# Point mutations in a nanobody against a Bacteroidota serine acetyltransferase

The starting design is a nanobody modelled against a patch of loops on serine acetyltransferase from Bacteroidota. All structures here, and all gains, losses and neutral effects, are computed rather than measured.

Target sequence: MLLFKLITFDLPNSSVKSFLRFYFFDPTYRLLLNYRLGKFFINSNFWILRIIGKIYKRNMIIKRSCQISYKSTLGKNLKFPHPLGIVIGDEVVIGDNVIIFQSVTIGSHGSRDKRKSYPIIESGVKIYAGAKVIGGITIGENAIIGANSLVNKNVPPGSIAVGIPCRIINSRL

Starting nanobody: QLQLVESGGGLVQAGGSMRLSCAASRNDELDSMGWHRQAPGKQRELVAKIFLTAPIYADSVKGRFTISRDNTKNTVYLQMNSLKVEDTAVYYCAARISGETPYYWGQGTQVTVSS

Backbone model:
């Protein structure tokens, strides 16, 4: 059943005890549940469900203090240690096991002339507080984005990007 | 386990085109599927892959190569246009099952671009 898969997508297991624990006490799960269900509702063929999706979209901002586009793609096992002030734009792609701290923005550069200007965040990436990841760039597997960095260029796998504007510290062996 | 079956490859003149395909043996949920290549005496390098919904290209092939995926068949295609002699390499299909760390690799197919 699709709805069951959406509700359990971000749980450590599919037990009722796990759902109740995370639903009532885990703000990261509630944010992701809003994303999974809101995305499902907003894309429904039934207009009534689309209205519910619009309410979910508003509630993500009002109740969850984040704005994650339902046009983004989010992988498995995401962690938001502080799910506050996170903005993820349209068409952003985020893989598995990504950690995103508070006040992070991941989005397009805002250029009207380039439709493919959205970041791709590969699996295992860690993005520290206040970082801005902007444009049609790729953040390579297991890379680390330093706090308050402005990242506007590709970051190789396993490397570290820090600063404004960012510079790449390659730590690969 | 997951096995990757590559097809295509061979000899082509510089400026020519070639299409590679790679089919996964199982209907697993794959989060990454694409192509790496290794020229003699060089390290294996990414050529192109589809990561979830997004294509990713090496700078050296941008604009010349196009990767596409048929999700109903777990098959990925690499259309290689405007081929150069430096594109000569063994091309390996690579895929990763969603939630897992290790990549699975195909046997490789030789692509040779003559001047």
């Amino acid at each position: 059943m699709l709805l069951f898969k959406l509700i359990t997508f971000d749980l450590p297991n599919s037990s009722v005890k796990s759902f109740l624990r995370f639903y009532f006490f885990d703000p990261t799960y509630r944010l992701l549940l809003n994303y999974r269900l809101g995305k499902f509702f907003i894309n429904s063929n039934f207009w009534i469900l689309r209205i519910i999706g619009k309410i979910y979209k508003r509630n993500m901002i009002i109740k969850r203090s984040c704005q994650i586009s339902y046009k983004s793609t989010l992988g498995k096992n995401l962690k938001f240690p502080h799910p506050l002030g996170i903005v993820i734009g349209d068409e952003v792609v985020i893989g598995d096991n990504v950690i995103i701290f508070q006040s992070v923005t991941i989005g397009s550069h805002g250029s009207r002339d380039k439709r493919k200007s959205y970041p791709i965040i590969e699996s295992g990436v860690k993005i520290y507080a206040g970082a801005k990841v902007i444009g049609g760039i790729t953040i390579g597997e297991n890379a680390i984005i330093g706090a308050n960095s402005l990242v506007n260029k590709n970051v190789p796998p396993g490397s570290i990007a820090v600063g404004i504007p960012c510079r790449i510290i390659n730590s690969r062996l | 386990q997951l096995q990757l079956v590559e097809s295509g490859g061979g000899l082509v003149q510089a400026g020519g085109s070639m299409r590679l395909s790679c089919a996964a043996s199982r209907n697993d949920e794959l989060d990454s599927m694409g192509w790496h290549r290794q020229a003699p005496g060089k390290q294996r390098e990414l050529v192109a892959k589809i990561f979830l919904t997004a294509p990713i290209y090496a700078d050296s092939v941008k604009g010349r190569f196009t990767i596409s995926r048929d999700n109903t068949k777990n098959t990925v295609y690499l259309q290689m246009n405007s081929l150069k002699v430096e594109d000569t390499a063994v091309y390996y299909c690579a895929a990763r099952i969603s939630g897992e760390t290790p990549y699975y690799w195909g046997q490789g197919t030789q692509v040779t671009v003559s001047s």

Numbering runs sequentially along each chain and follows no antibody scheme. In CDR2, Phe51, Leu52, Ala54 and Ile56 cover a surface around target Val93 and Ile120, while Lys49 forms a salt bridge with target Glu122. In CDR3, Arg96 and Tyr103 engage target Glu141, and Ser98 and Gly99 hydrogen-bond to target Asp96. Asp31 of CDR1 lies near that same negative charge. Each mutant is built on and compared with the best design so far, called the incumbent.

## 1. Arg96Gly

Arg96 in CDR3 forms a salt bridge with target Glu141. Replacing it with glycine is predicted to weaken binding greatly. Gly96 makes no lasting contact, and the Gly99 backbone loses its hydrogen bond to target Asp96, although Ala54 gains contact with target Val93. The lost charge pair and a looser loop probably both contribute.

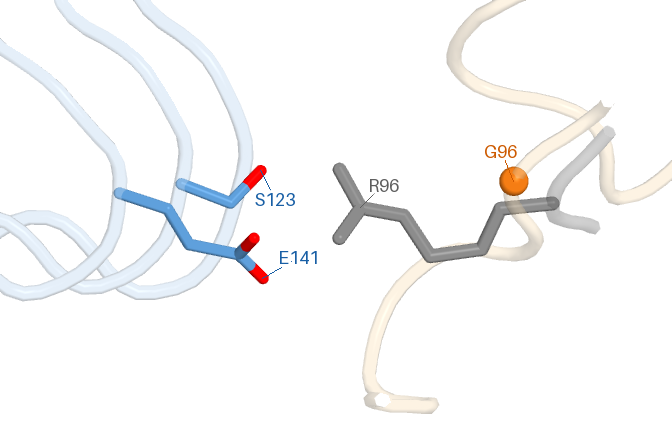
Arg96Gly, with the old side chain in gray, the new residue in orange, and target Ser123 and Glu141 in blue. Only one of the repeated predictions is pictured each time, with dashes for its possible hydrogen bonds; the text follows the consensus of the predictions, so the two can differ.

## 2. Ser98Tyr

Ser98 in CDR3 hydrogen-bonds to target Asp96. With tyrosine here, computed binding goes down. The ring rests against target Lys76 and Asp96 without that bond, and may be too bulky for this charged spot.

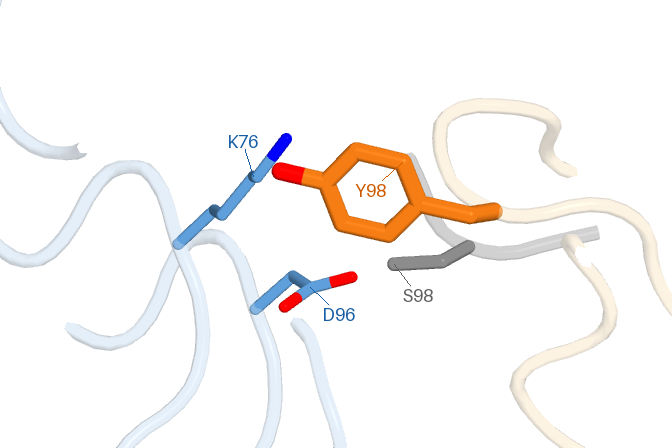
Ser98Tyr beside target Lys76 and Asp96.

## 3. Pro55Ile

Pro55 in CDR2 only grazes target Lys116 and Ile120. Isoleucine is predicted to stabilize the complex, and this mutant becomes the incumbent. Ile55 itself hardly reaches target Ile120, but Thr53 now lies against target Thr73 and hydrogen-bonds to it, and Ala54 meets target Val93. Ser98 loses its bond to target Asp96. The benefit seems indirect, with removal of the rigid proline perhaps letting its neighbours settle onto the target.

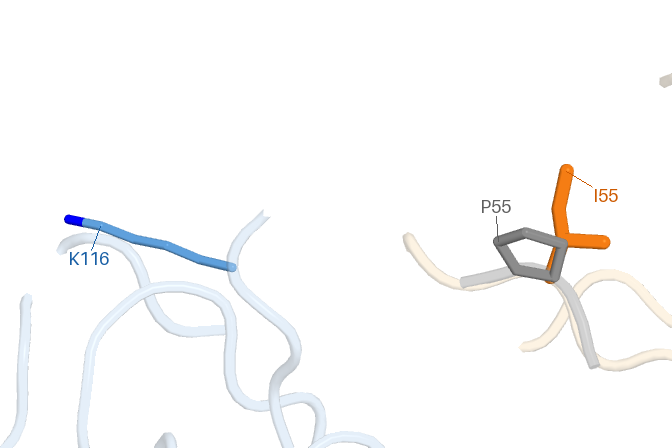
Pro55Ile, shown with target Lys116.

## 4. Phe51Tyr

Phe51 in CDR2 sits against target Val93, Gly95, Ile120 and Glu122, and tyrosine adds a hydroxyl to its ring. Predicted binding is much weaker. Tyr51 keeps those contacts and adds hydrogen bonds to target Ser123, including its backbone, so the contacts do not explain the loss. Burying a polar group in a tight space may cost more than the bonds return.

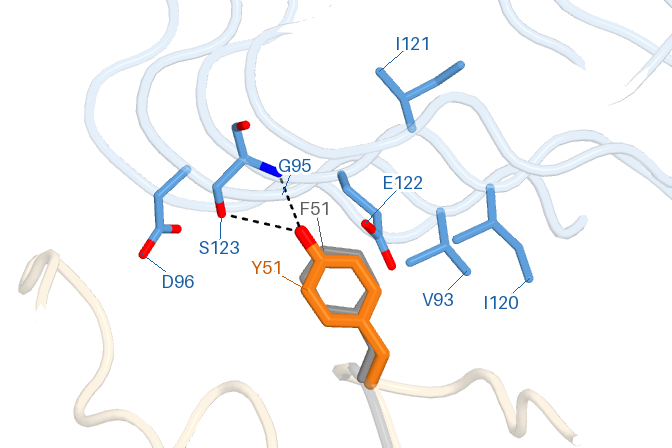
Phe51Tyr among target Val93, Gly95, Ile120, Glu122 and Ser123.

## 5. Phe51Lys

Lysine puts a flexible, positive side chain where Phe51 touches target Glu122 and the nonpolar target residues Val93 and Ile120. The mutation is expected to hurt badly. No reliable binding arrangement emerges, so new contacts cannot be assigned. A charge is probably hard to accommodate on this partly hydrophobic surface.

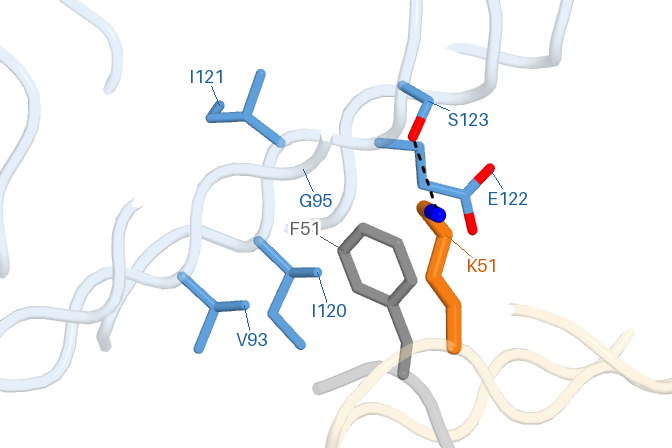
Phe51Lys with target Val93, Gly95, Ile120 and Glu122.

## 6. Thr53Asp

In the incumbent, Thr53 of CDR2 both leans on and hydrogen-bonds to target Thr73. Aspartate is predicted to weaken binding. It keeps the hydrogen bond but loses the close fit, suggesting that a carboxylate suits this site less well than the neutral, branched threonine.

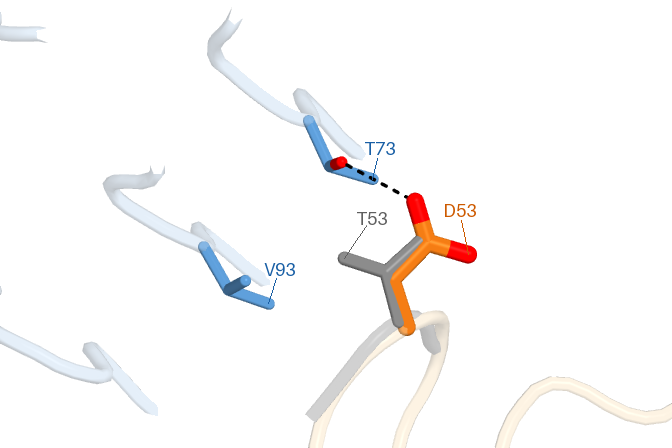
Thr53Asp near target Thr73 and Val93.

## 7. Phe51Arg

Arginine replaces the Phe51 ring, which spans target Val93, Gly95, Ile120 and Glu122, with a long chain ending in a flat, charged group. Computed binding drops sharply. The nanobody's placement is uncertain, as it is with lysine. The nearby target Glu122 apparently cannot compensate for putting a charge in place of a hydrophobic group.

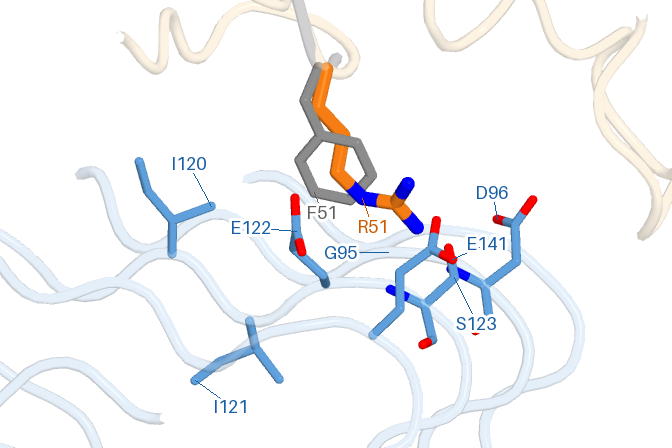
Phe51Arg laid onto the earlier design's pose, with target Gly95, Asp96, Ile120, Glu122 and Glu141.

## 8. Thr53Trp

Tryptophan introduces a large ring system where Thr53 touches and hydrogen-bonds to target Thr73. This is predicted to destabilize the complex severely. Trp53 retains both interactions, but Leu52 loses contact with target Thr73 and Ala54 with target Val93. Its bulk likely lifts the neighbouring residues away.

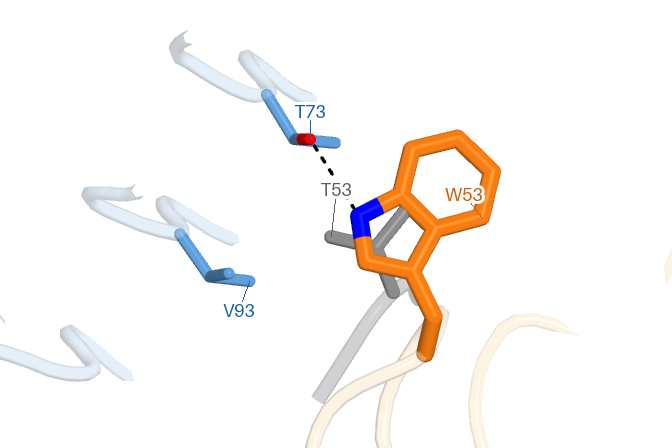
Thr53Trp beside target Thr73 and Val93.

## 9. Phe51Leu

Leucine is a smaller, aliphatic substitute for Phe51, which contacts target Val93, Gly95, Ile120 and Glu122. Predicted binding is stronger, and the mutation joins Pro55Ile in the incumbent. Leu51 touches only target Gly95 and Glu122, and Thr53 fits less closely against target Thr73, but Lys49 gains a salt bridge to target Glu141. Given the tyrosine, lysine and arginine results, the site seems to prefer a compact nonpolar residue, which may let nearby charges pair better.

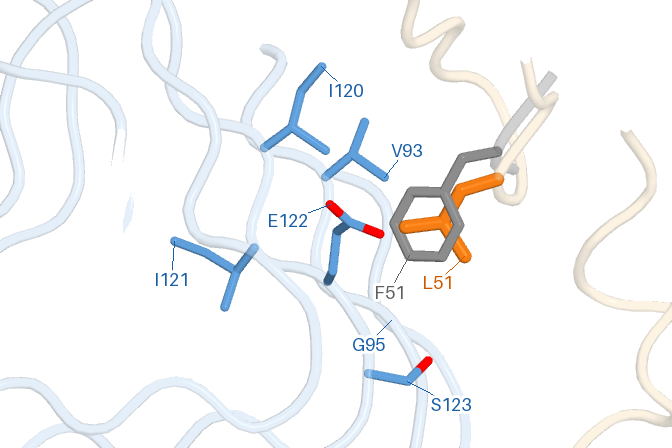
Phe51Leu among target Val93, Gly95, Ile120 and Glu122.

## 10. Thr53Leu

Thr53 now holds target Thr73 through a hydrogen bond alone. Changing it to leucine is expected to hurt. Leu53 touches the same residue but has no side-chain group for hydrogen bonding. Together with aspartate and tryptophan, this suggests a preference for a small, neutral, polar side chain.

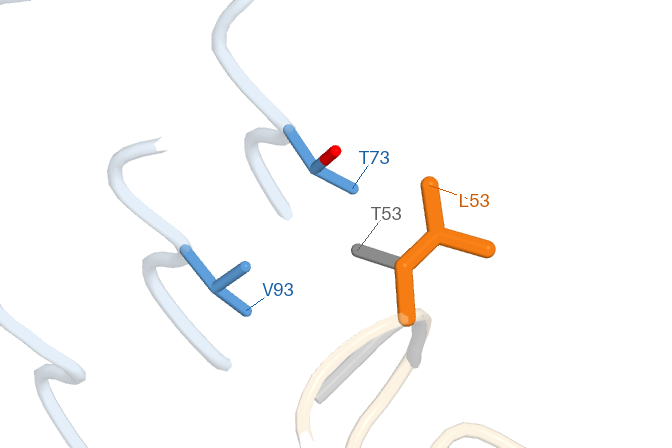
Thr53Leu with target Thr73 and Val93.

## 11. Asp31Glu

Asp31 in CDR1 lies near the like charge of target Asp96, and glutamate lengthens it by a methylene group. Computed binding goes up, and the mutation is carried forward. Glu31 is still near that charge, but now rests against target Asp96 and hydrogen-bonds to its backbone and to target Ser123. The longer reach plausibly allows bonds that outweigh the repulsion.

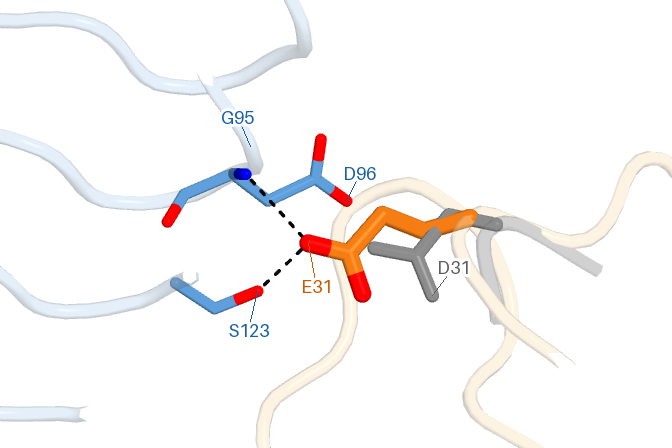
Asp31Glu beside target Gly95, Asp96 and Ser123.

## 12. Ala54Leu

Ala54 in CDR2 nestles against target Val93 and Ile120. Enlarging it to leucine makes predicted binding far weaker. Leu54 touches the same residues, Leu51 reaches target Val93, and the Glu100 backbone bonds to target Asn97. However, Leu52 loses target Val93 and Ile56 loses target Glu122. There is probably room for little more than a methyl group before the loop is displaced.

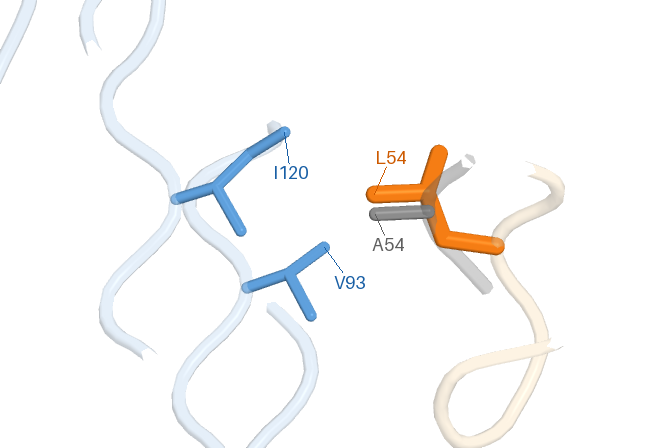
Ala54Leu with target Val93 and Ile120.

## 13. Glu31Lys

Lysine reverses the charge of Glu31, which hydrogen-bonds to target Ser123 and the backbone of the acidic target Asp96. The mutation is predicted to weaken binding greatly. Lys31 touches target Asp96 and Lys76 but makes neither bond, and it meets a like charge in the latter. The incumbent's hydrogen bonds from Arg96 to target Ser123 and from Gly99 to target Asn97 also disappear. Hydrogen-bond geometry seems to matter more here than simple charge matching.

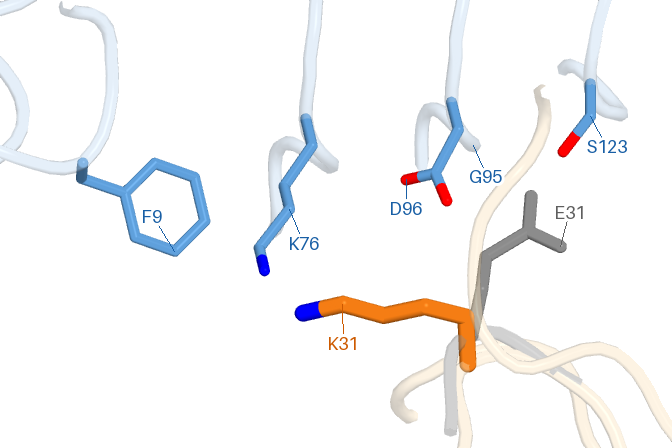
Glu31Lys near target Lys76, Asp96 and Ser123.

## 14. Arg96His

Arg96 pairs with target Glu141 and hydrogen-bonds to target Ser123. With histidine, computed binding goes down. His96 merely touches target Asp96, Lys49 loses its salt bridge to target Glu141, and Gly99 loses its bond to target Asn97. A new salt bridge between Glu29 and target Lys76 is not enough to compensate. As with glycine, arginine's reach and charge are likely what is missing.

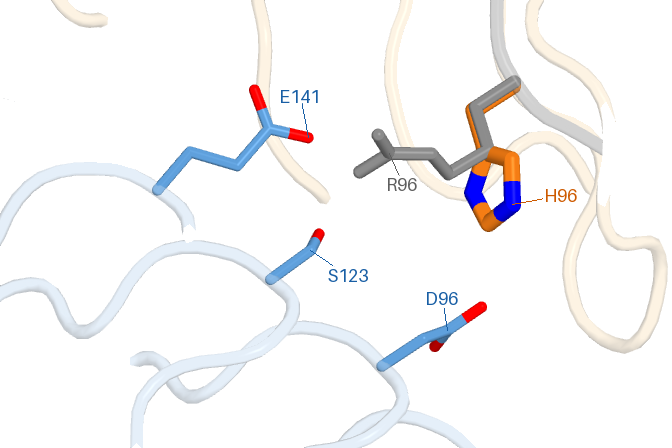
Arg96His with target Asp96, Ser123 and Glu141.

## 15. Gly99His

Gly99 in CDR3 hydrogen-bonds through its backbone to target Asn77 and Asp96. Histidine here is predicted to destabilize the complex greatly. His99 instead contacts target Asn97, Ser123, Gly124 and Glu141 and bonds to target Asn142, while Glu100 bonds to target Asn97. Hydrogen bonds are lost from Glu31 to the target Asp96 backbone, from Arg96 to target Ser123, and from Tyr103 to target Glu141. Adding a side chain appears to rearrange the loop at the expense of a more valuable network.

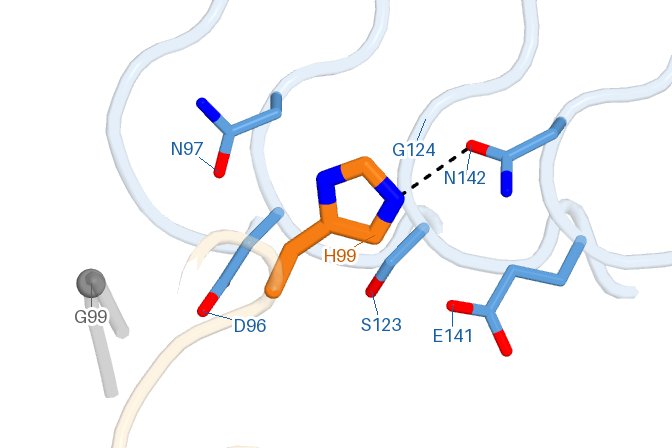
Gly99His, with the old binder laid onto the new pose, near target Asn97, Ser123, Glu141 and Asn142.

## 16. Ile56Tyr

Ile56 in CDR2 lies across target Ile120, Glu122 and Thr138. Predicted binding is much weaker with tyrosine. Tyr56 holds no persistent contact with the target, probably because its long, flat ring cannot fit where the branched isoleucine does.

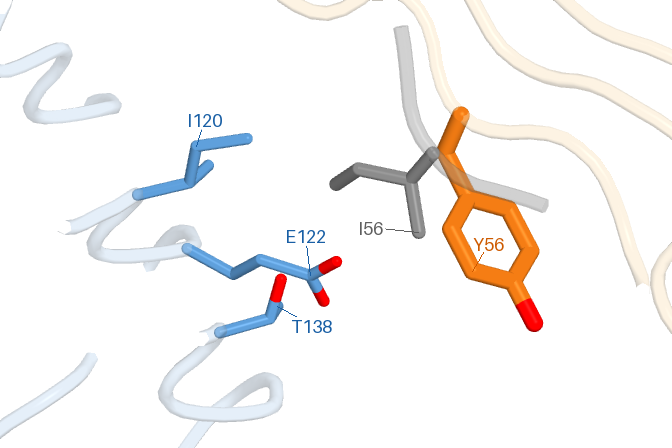
Ile56Tyr with target Ile120, Glu122 and Thr138.

## 17. Ser98Ala

In the incumbent, Ser98 only brushes target Lys76 and Asp96. Trimming it to alanine leaves computed binding essentially unchanged, and the incumbent is retained. Ala98 rests against target Lys76. The hydroxyl seems dispensable in this background, which is consistent with bulk being the problem for tyrosine.

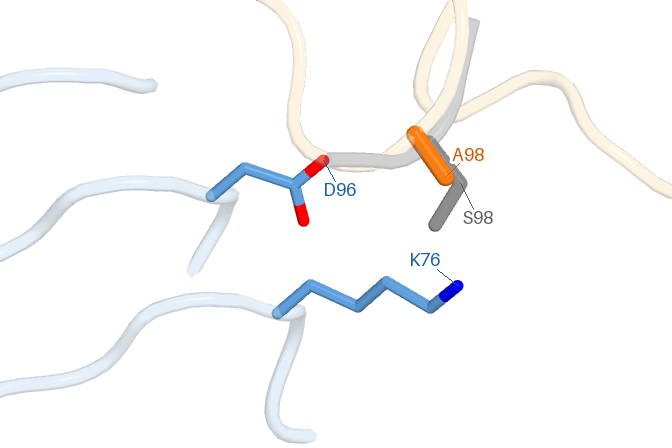
Ser98Ala beside target Lys76 and Asp96.

## The final design and what the predictions favor

The best design combines Asp31Glu, Phe51Leu and Pro55Ile. Its predicted binding is much stronger than that of the starting nanobody, and its interface is modelled with confidence.

Final nanobody: QLQLVESGGGLVQAGGSMRLSCAASRNDELESMGWHRQAPGKQRELVAKILLTAIIYADSVKGRFTISRDNTKNTVYLQMNSLKVEDTAVYYCAARISGETPYYWGQGTQVTVSS

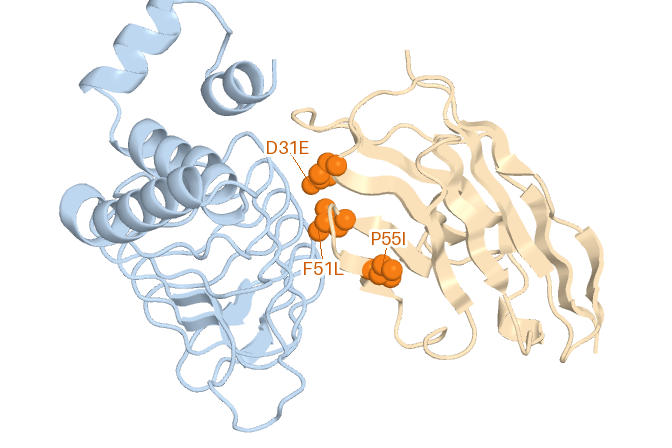
The final complex, with the target in pale blue, the nanobody in pale orange, and the mutated side chains Glu31, Leu51 and Ile55 as orange spheres.

Against target Val93, Ile120 and Glu122, the predictions favor closely fitting aliphatic residues in CDR2: Leu51, Leu52, the small Ala54 and the branched Ile56. Thr53 supplies a compact, neutral hydrogen-bond partner for target Thr73, and isoleucine is preferred to proline at binder position 55, apparently for loop shape.

On the polar side, they favor long, positive side chains, with Lys49 reaching target Glu122 and Glu141 and Arg96 reaching target Glu141 and Ser123. Glu31, Tyr103 and the backbone of Gly99 complete the hydrogen-bond network, while binder position 98 accepts serine or alanine.

The predictions argue against polar or positive groups at binder position 51, a positive charge at 31, a negative charge at 53, shorter residues at 96, and added bulk at 53, 54, 56, 98 or 99. They generally favor preserving the fit of neighbouring residues over gaining contacts with a larger side chain.